Designing a minibinder for HisH

The target is imidazole glycerol phosphate synthase subunit HisH from Actinomycetes.

Target sequence: MIPHMGWNTVDAAPGSQLFAGLDAGTRFYFVHSYAVQKWELETPGESPIAPPLVTWATHHVPFVAAVENGPLAATQFHPEKSGDAGAVLLSNWVKGIS

Starting binder sequence: ELEELIREYRRRVEEVARYLPPRKRRRLLRAARRLVRAARSMSEREAIKLIRIYLRQVQGGASENPELFKKIVNQ

Folding the sequences together gives this model.
């Protein structure tokens, strides 16, 4: 993957709690040289965990920018370096743990 | 490799969980245990992929800027 350092938008998954209240033009800070480009994990219906909600972004090619799975969440970008948008996202994550 | 990744994942999630109220902490840790069980039920190759995705959990506030994360959690 081409290294990605800088601000970029994401294509928030429909129904995302993580990205609630953030518009499509919202930018997050990325710094990485590797990312998952295909969601190839086979999670049969009998897995101990449900399939996650996947949010994609594009840096030359599409890559996984975030995943949400109940209380579990992961981001390729750095919320702590993403200003107010990052703070909103972290607050949404905490509020979503019910 | 897998066991090292699982150990690191547990360390990171426990660090974040310490900032959460007790009820949310228990729910996060329970979900993390389910993730580890899922990883252990897969081939080692697939399990490594799964754990690496979640190593980059929403940890920025806790590990890179703990004061921001504390502020958010206490609101």
């Amino acid at each position: 993957m081409i290294p990605h350092m800088g601000w970029n938008t994401v294509d928030a998954a429909p129904g995302s709690q993580l990205f609630a209240g953030l518009d499509a033009g919202t930018r997050f800070y990325f710094v990485h040289s590797y990312a998952v480009q295909k969601w190839e994990l086979e999670t049969p219906g009998e897995s101990p965990i449900a399939p996650p909600l996947v949010t994609w972004a594009t840096h030359h090619v599409p890559f996984v920018a975030a995943v949400e799975n109940g209380p579990l969440a992961a981001t390729q970008f750095h919320p702590e370096k993403s200003g107010d948008a990052g703070a909103v996202l972290l607050s949404n994550w905490v509020k979503g743990i019910s | 490799e897998l066991e090292e990744l699982i150990r690191e994942y547990r360390r990171r999630v426990e660090e974040v969980a310490r900032y959460l109220p007790p009820r949310k902490r228990r729910r996060l840790l329970r979900a993390a245990r389910r993730l580890v069980r899922a990883a252990r039920s897969m081939s080692e190759r697939e399990a490594i992929k799964l754990i690496r995705i979640y190593l980059r959990q929403v940890q920025g506030g806790a590990s890179e800027n703990p004061e921001l994360f504390k502020k958010i959690v206490n609101q």

All structures and outcomes here come from computational prediction, so real binding may differ.

1. Q: What happens when the binder changes from R to S at position 56? A: Predicted affinity stays about the same. In helix 3, R56 lies against target Q76 and forms a backbone hydrogen bond with target T75. Serine trades these for contact with target A74, suggesting that the long, charged side chain is dispensable. The starting design remains the current lead.

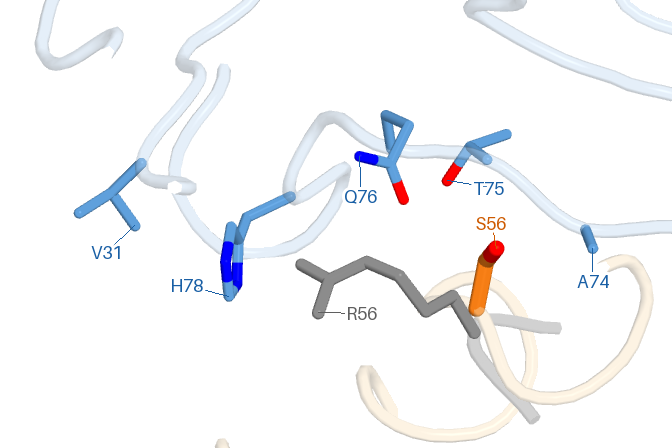
R to S at position 56, with the old side chain gray, the new one orange and target residues including A74, T75 and Q76 blue. Only one of the repeated predictions is pictured each time, with dashes for its possible hydrogen bonds; the discussion ignores those that don't recur across predictions.

2. Q: What does E to Y at position 64 do? A: The modelled interaction is essentially unchanged. In helix 4, E64 sits near another negative charge, target E80. Tyrosine removes that pairing and rests against E80, so the repulsion may cost little. The mutation is not kept.

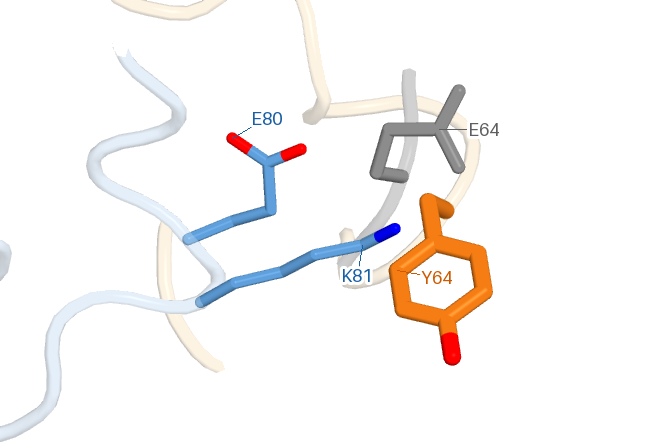
E to Y at position 64, beside target E80 and K81.

3. Q: How does R to Y at position 27 fare with Q to L at position 57? A: The pair is expected to reduce affinity and is dropped. In helix 2, tyrosine adds contact with target P71 and I97 but loses arginine's hydrogen bond to the target S98 backbone. Loop residue 57 goes from grazing the target to lying against its A73, A74 and W93. The added packing does not explain the decline, and neither mutation can be singled out.

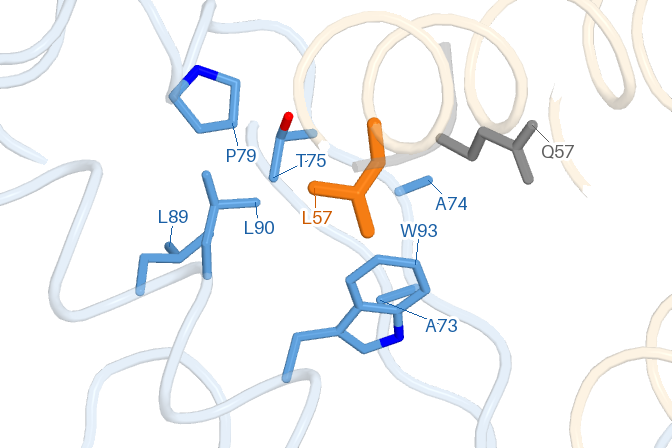
Q to L at position 57, with target A73, A74, T75 and W93.

4. Q: What about R to V at position 27 with Q to L at position 59? A: The modelled interaction gets stronger. V27 gives up the hydrogen bond to target S98 but fits against target P71, I97 and S98. In helix 4, L59 reaches target W93, where glutamine has no lasting contact. Binder Y54 and F69 also pick up target A73 and V94, respectively. Better coverage of nonpolar surface may be responsible, though the credit belongs to the pair. Both mutations enter the current lead.

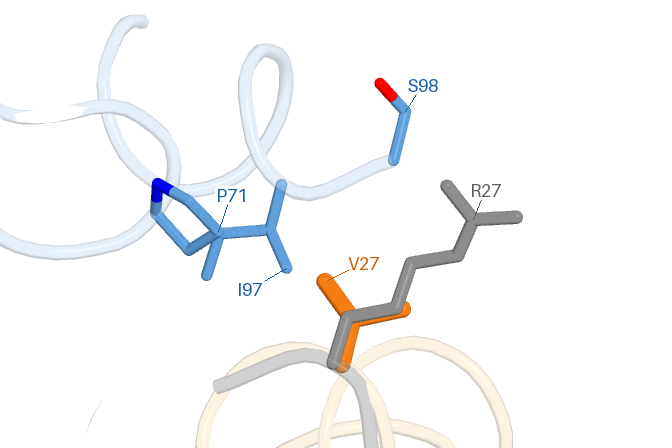
R to V at position 27, with target P71, I97 and S98.

5. Q: What follows from L to D at position 35? A: This is expected to reduce affinity sharply. L35 in helix 2 rests on target L72, which aspartate only skims, and binder K49 and L50 lose contact with target L41. A short, charged side chain probably suits this hydrophobic patch poorly. Leucine stays.

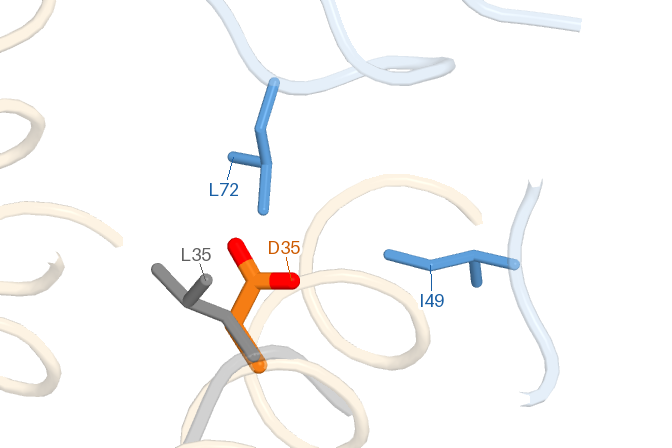
L to D at position 35, near target I49 and L72.

6. Q: How do V to I at position 27 and Y to W at position 54 work together? A: The modelled interaction gets weaker. I27 has the same partners as valine. In helix 3, W54 keeps tyrosine's contacts with target V67, L72 and A73 and extends to E68, N69 and A74. The extra bulk may fit less comfortably, but the contacts reveal no clear cause. Neither mutation is retained.

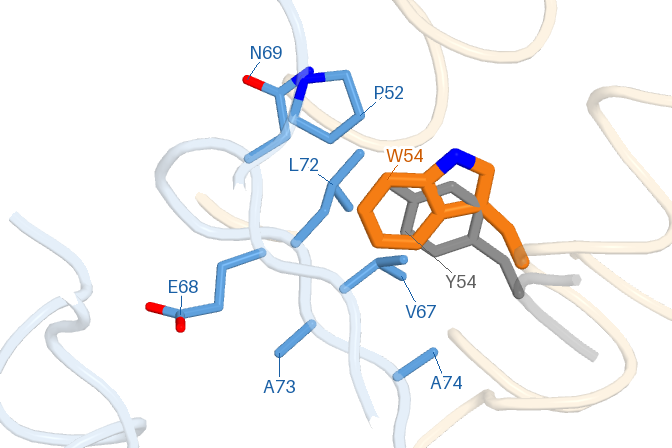
Y to W at position 54, with target V67, E68, N69, L72, A73 and A74.

7. Q: What comes of A to E at position 38 plus G to H at position 61? A: Together they are expected to reduce affinity. A38 in helix 2 touches target P48 and I49, whereas glutamate leaves this nonpolar patch and just brushes target T43. In helix 4, histidine replaces glycine's faint contact with packing against target H78, P79 and E80, plus a hydrogen bond to E80. Either mutation could be responsible, and both are discarded.

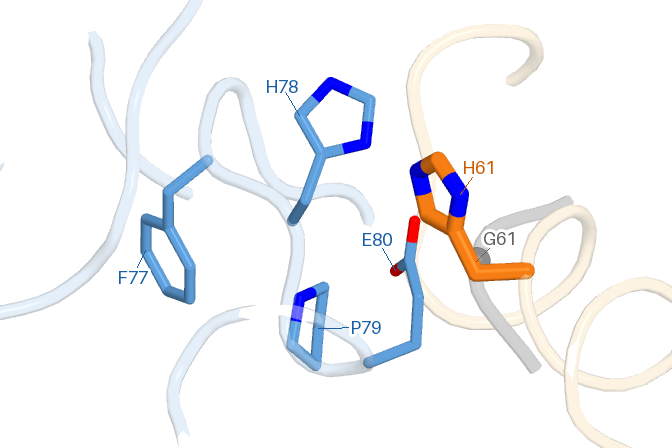
G to H at position 61, with target F77, H78, P79 and E80.

8. Q: How does A to H at position 38 compare with the current lead? A: Expected affinity is about level. Histidine preserves alanine's contacts with target P48 and I49 and adds S47. The site seems to have room for a ring without rewarding it, so alanine stays.

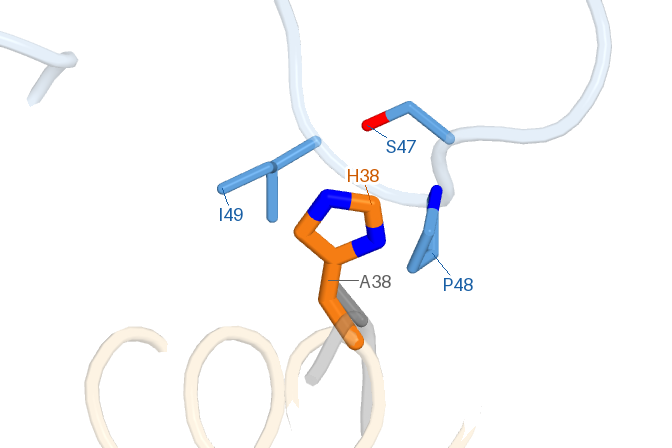
A to H at position 38, beside target S47, P48 and I49.

9. Q: What is the effect of Y to I at position 54? A: The modelled interaction weakens. Tyrosine spans target V67, L72 and A73, while isoleucine only grazes target A74. Binder E46 also comes close to the like charge of target E42. Isoleucine is hydrophobic but probably lacks the reach and shape this site favors. Tyrosine is kept.

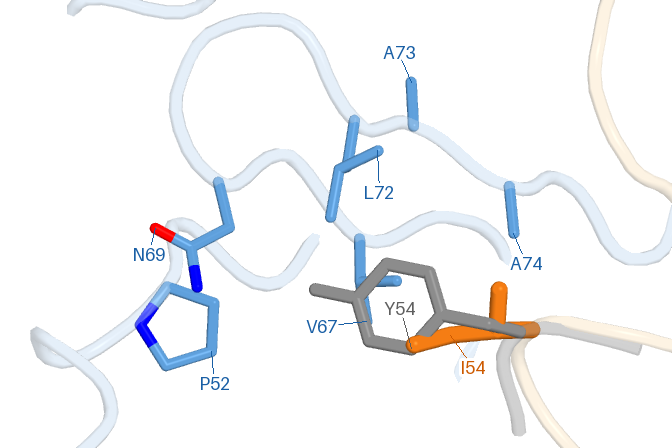
Y to I at position 54, with target V67, L72, A73 and A74.

10. Q: What if L to S at position 20 accompanies V to N at position 58? A: The modelled interaction gets much weaker. Loop residue 20 loses target V94, and residue 58 in helix 4 loses its light touch on target A74 and T75. Neither polar replacement finds a stable partner, and binder V16 and F69 part from target W93 and V94, respectively. Disrupted hydrophobic packing is a plausible cause, despite some new contacts elsewhere. The pair is dropped.

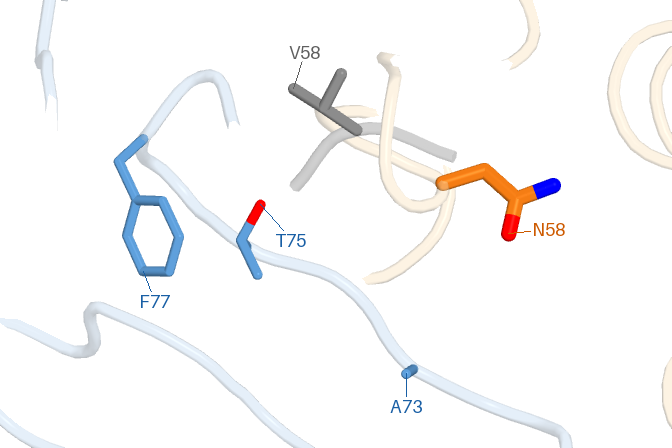
V to N at position 58, with target A73, T75 and F77.

11. Q: How does the design respond to K to I at position 24? A: The mutation is expected to reduce affinity greatly. K24 in helix 2 lies along target V94 and I97 and hydrogen bonds to their backbones. Isoleucine has no side-chain donor and retains only the packing against I97. Lysine likely anchors the binder at the end of this target helix, and it stays.

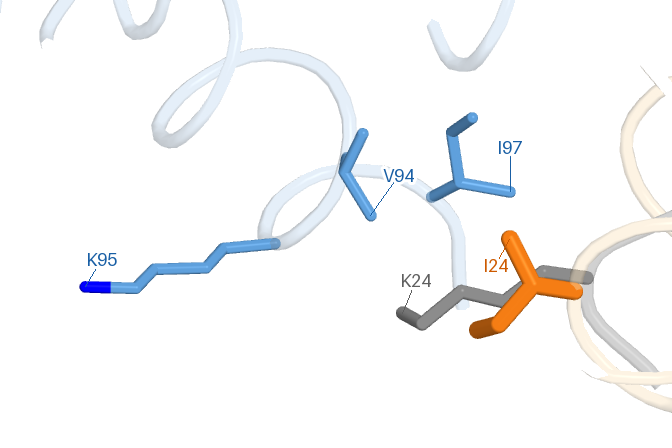
K to I at position 24, with target V94, K95 and I97.

12. Q: What do L to R at position 20 and E to M at position 46 bring? A: The modelled interaction becomes far weaker. Residue 20 switches from target V94 to I97, while M46 in helix 3 firms up a marginal contact with target L41. Binder K24 loses its hydrogen bonds to the target backbone, which may explain the drop, as in trial 11. Neither mutation is adopted.

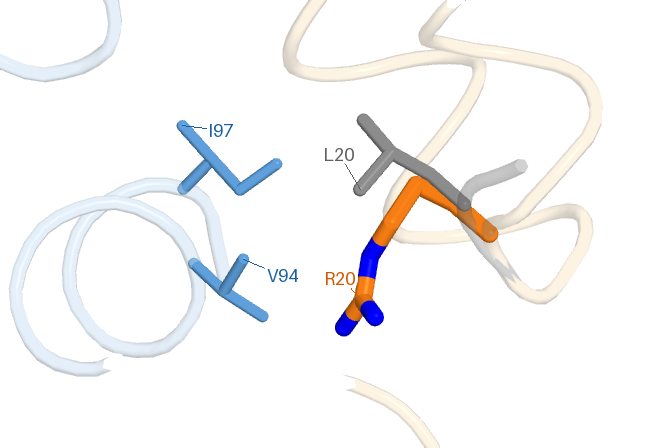
L to R at position 20, near target V94 and I97.

13. Q: What results from V to L at position 27 with I to H at position 53? A: The combination is expected to reduce affinity. L27 keeps target I97 and S98 but loses P71. In helix 3, H53 meets target V36 and W39 just as isoleucine does, though with a more polar side chain. Either the lost packing or the added polarity could matter. The current lead stands.

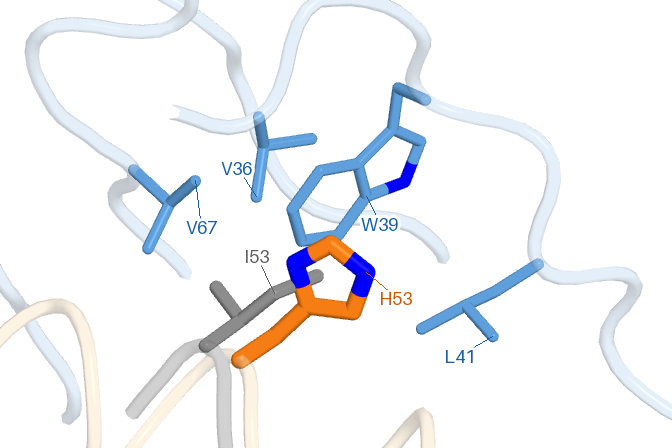
I to H at position 53, with target V36, W39, L41 and V67.

14. Q: What does G to H at position 61 do alone? A: The modelled interaction gets weaker. Glycine scarcely reaches target E80, whereas histidine contacts target H78 and P79 and hydrogen bonds to the backbones of T75 and F77. These gains do not explain the result, although glycine's small size or backbone freedom may matter. Glycine stays, and the decline in trial 7 need not come from position 38.

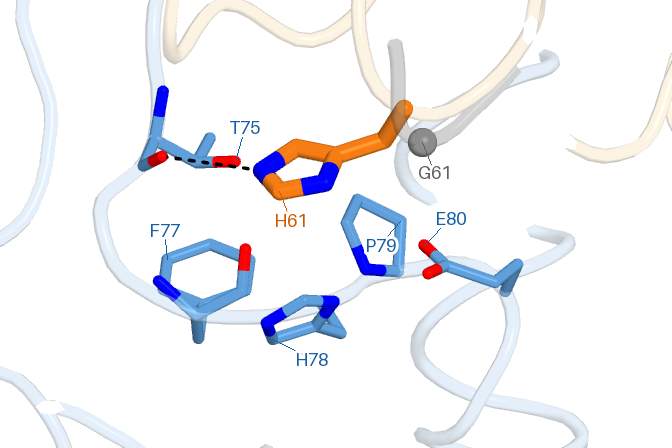
G to H at position 61, with target T75, F77, H78 and P79.

15. Q: How does E to L at position 46 turn out? A: Predicted affinity holds roughly steady. Glutamate only skims target E40 and L41. Leucine settles against L41, and binder K49 gains a salt bridge with target E40. These additions apparently offer little net benefit, and the mutation is set aside.

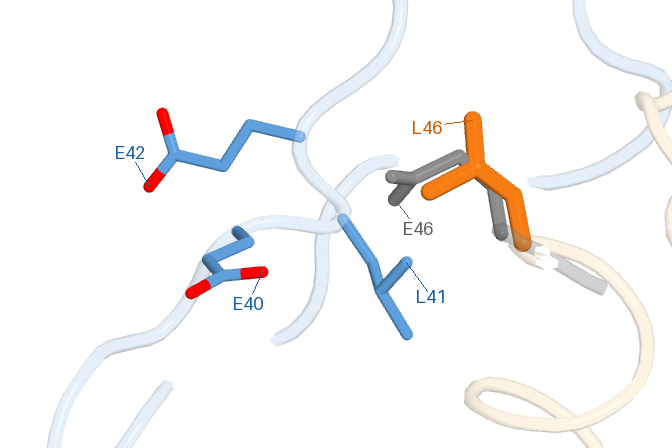
E to L at position 46, with target E40, L41 and E42.

16. Q: And E to D at position 46? A: The modelled interaction is about as strong as before. The shorter acid lightly touches target L41 and E42, and binder Y54 loses target A73. With leucine also tolerated, position 46 seems to contribute little. Glutamate remains.

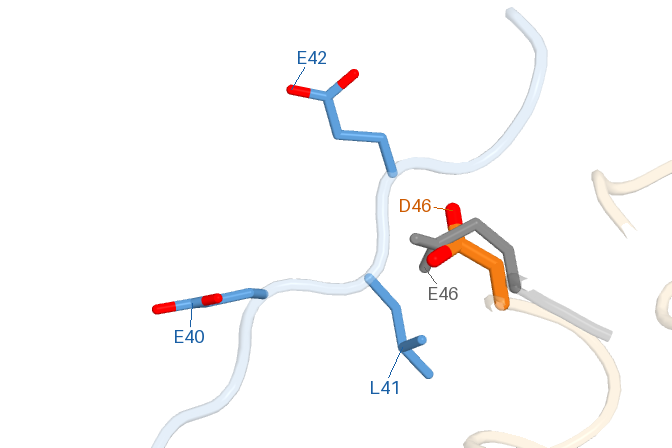
E to D at position 46, with target E40, L41 and E42.

17. Q: What happens with K to L at position 49? A: This is expected to enhance affinity. Both side chains reach from helix 3 to target L41, but leucine plausibly makes a better hydrophobic partner. Elsewhere, binder R34 meets target P48, and binder Q57 gains a hydrogen bond to target H78 and contact with target P79, so the benefit may be partly indirect. L49 joins the current lead.

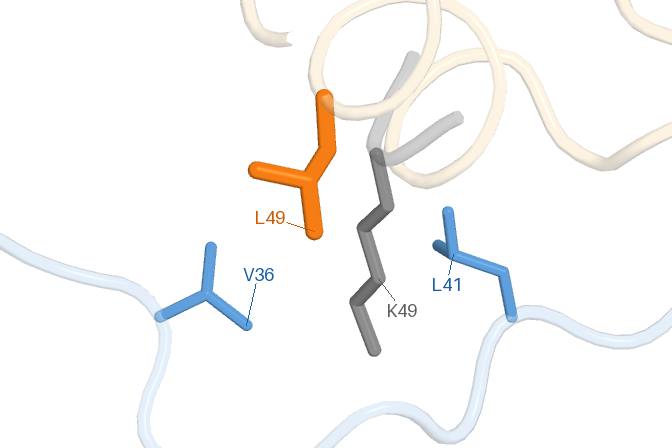
K to L at position 49, beside target V36 and L41.

18. Q: What is the outcome of V to P at position 58? A: The modelled interaction weakens. In the current lead, V58 now sits against target L90 and W93, while proline merely brushes target A73. Proline also restricts the backbone and lacks an amide hydrogen, which may disturb the local fit. Valine is retained.

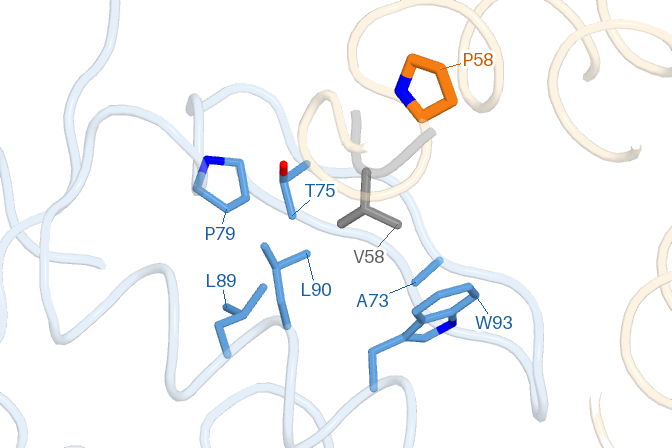
V to P at position 58, with target A73, L90 and W93.

19. Q: How do E to N at position 46 and V to W at position 58 fare? A: They are expected to reduce affinity and are not kept. N46 loses the contact that glutamate now makes with target L41. W58 keeps target L90 and W93 and adds A74 and P79, but binder R34 and R37 leave target P48. Given the earlier tolerance at position 46, the bulky ring may be shifting the binder, although its effect is not isolated.

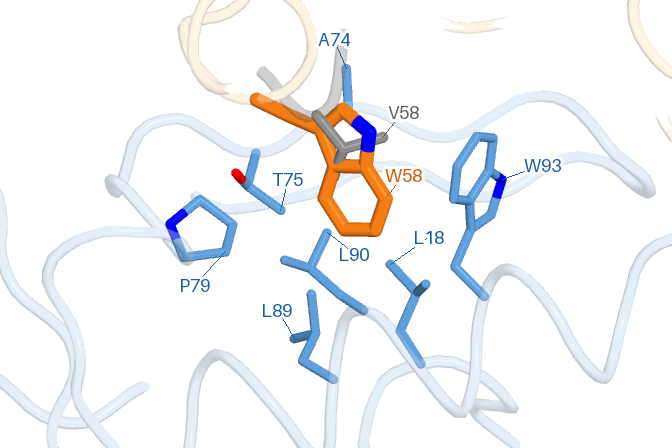
V to W at position 58, with target A74, P79, L90 and W93.

The best design overall comes from trial 17 and carries R to V at position 27, K to L at position 49 and Q to L at position 59. It is predicted to bind more strongly than the starting design, and its interface is modelled with confidence.

Final binder sequence: ELEELIREYRRRVEEVARYLPPRKRRVLLRAARRLVRAARSMSEREAILLIRIYLRQVLGGASENPELFKKIVNQ

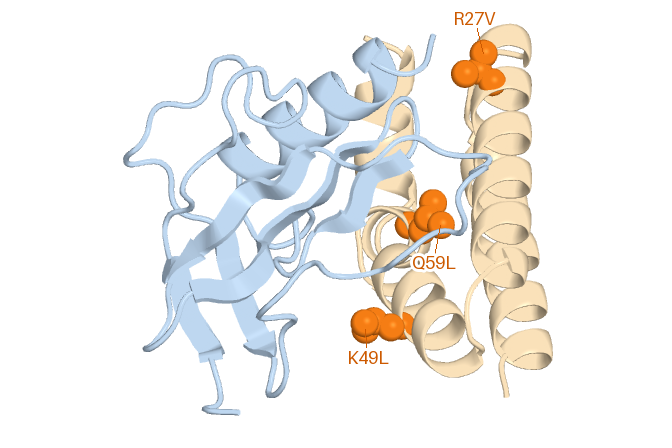
The final complex, with the target pale blue, the binder pale orange and side chains that differ from the start as orange spheres.

For this target, the predictions favor closely fitted hydrophobic side chains alongside a polar anchor. Single mutations give the clearest support to lysine at binder position 24, bonding to the target backbone at V94 and I97; leucine at 35, against target L72; tyrosine at 54, across target V67, L72 and A73; and leucine at 49, against target L41. Valine is preferred at 58, beside target L90 and W93. Valine at 27, near target P71, and leucine at 59, on target W93, are favored as a pair. Binder positions 46, 56 and 64 tolerate the single substitutions tried, and 38 accepts histidine.

The predictions disfavor aspartate at 35, isoleucine at 24 or 54, proline at 58 and histidine at 61. Polar replacements for binder L20, and tryptophan at 54 or 58, also look risky, though they appear only in paired mutations. Added contact alone is a poor guide to predicted affinity, and the safer course appears to be preserving the K24 hydrogen bonds while matching the shape of the target's nonpolar patches.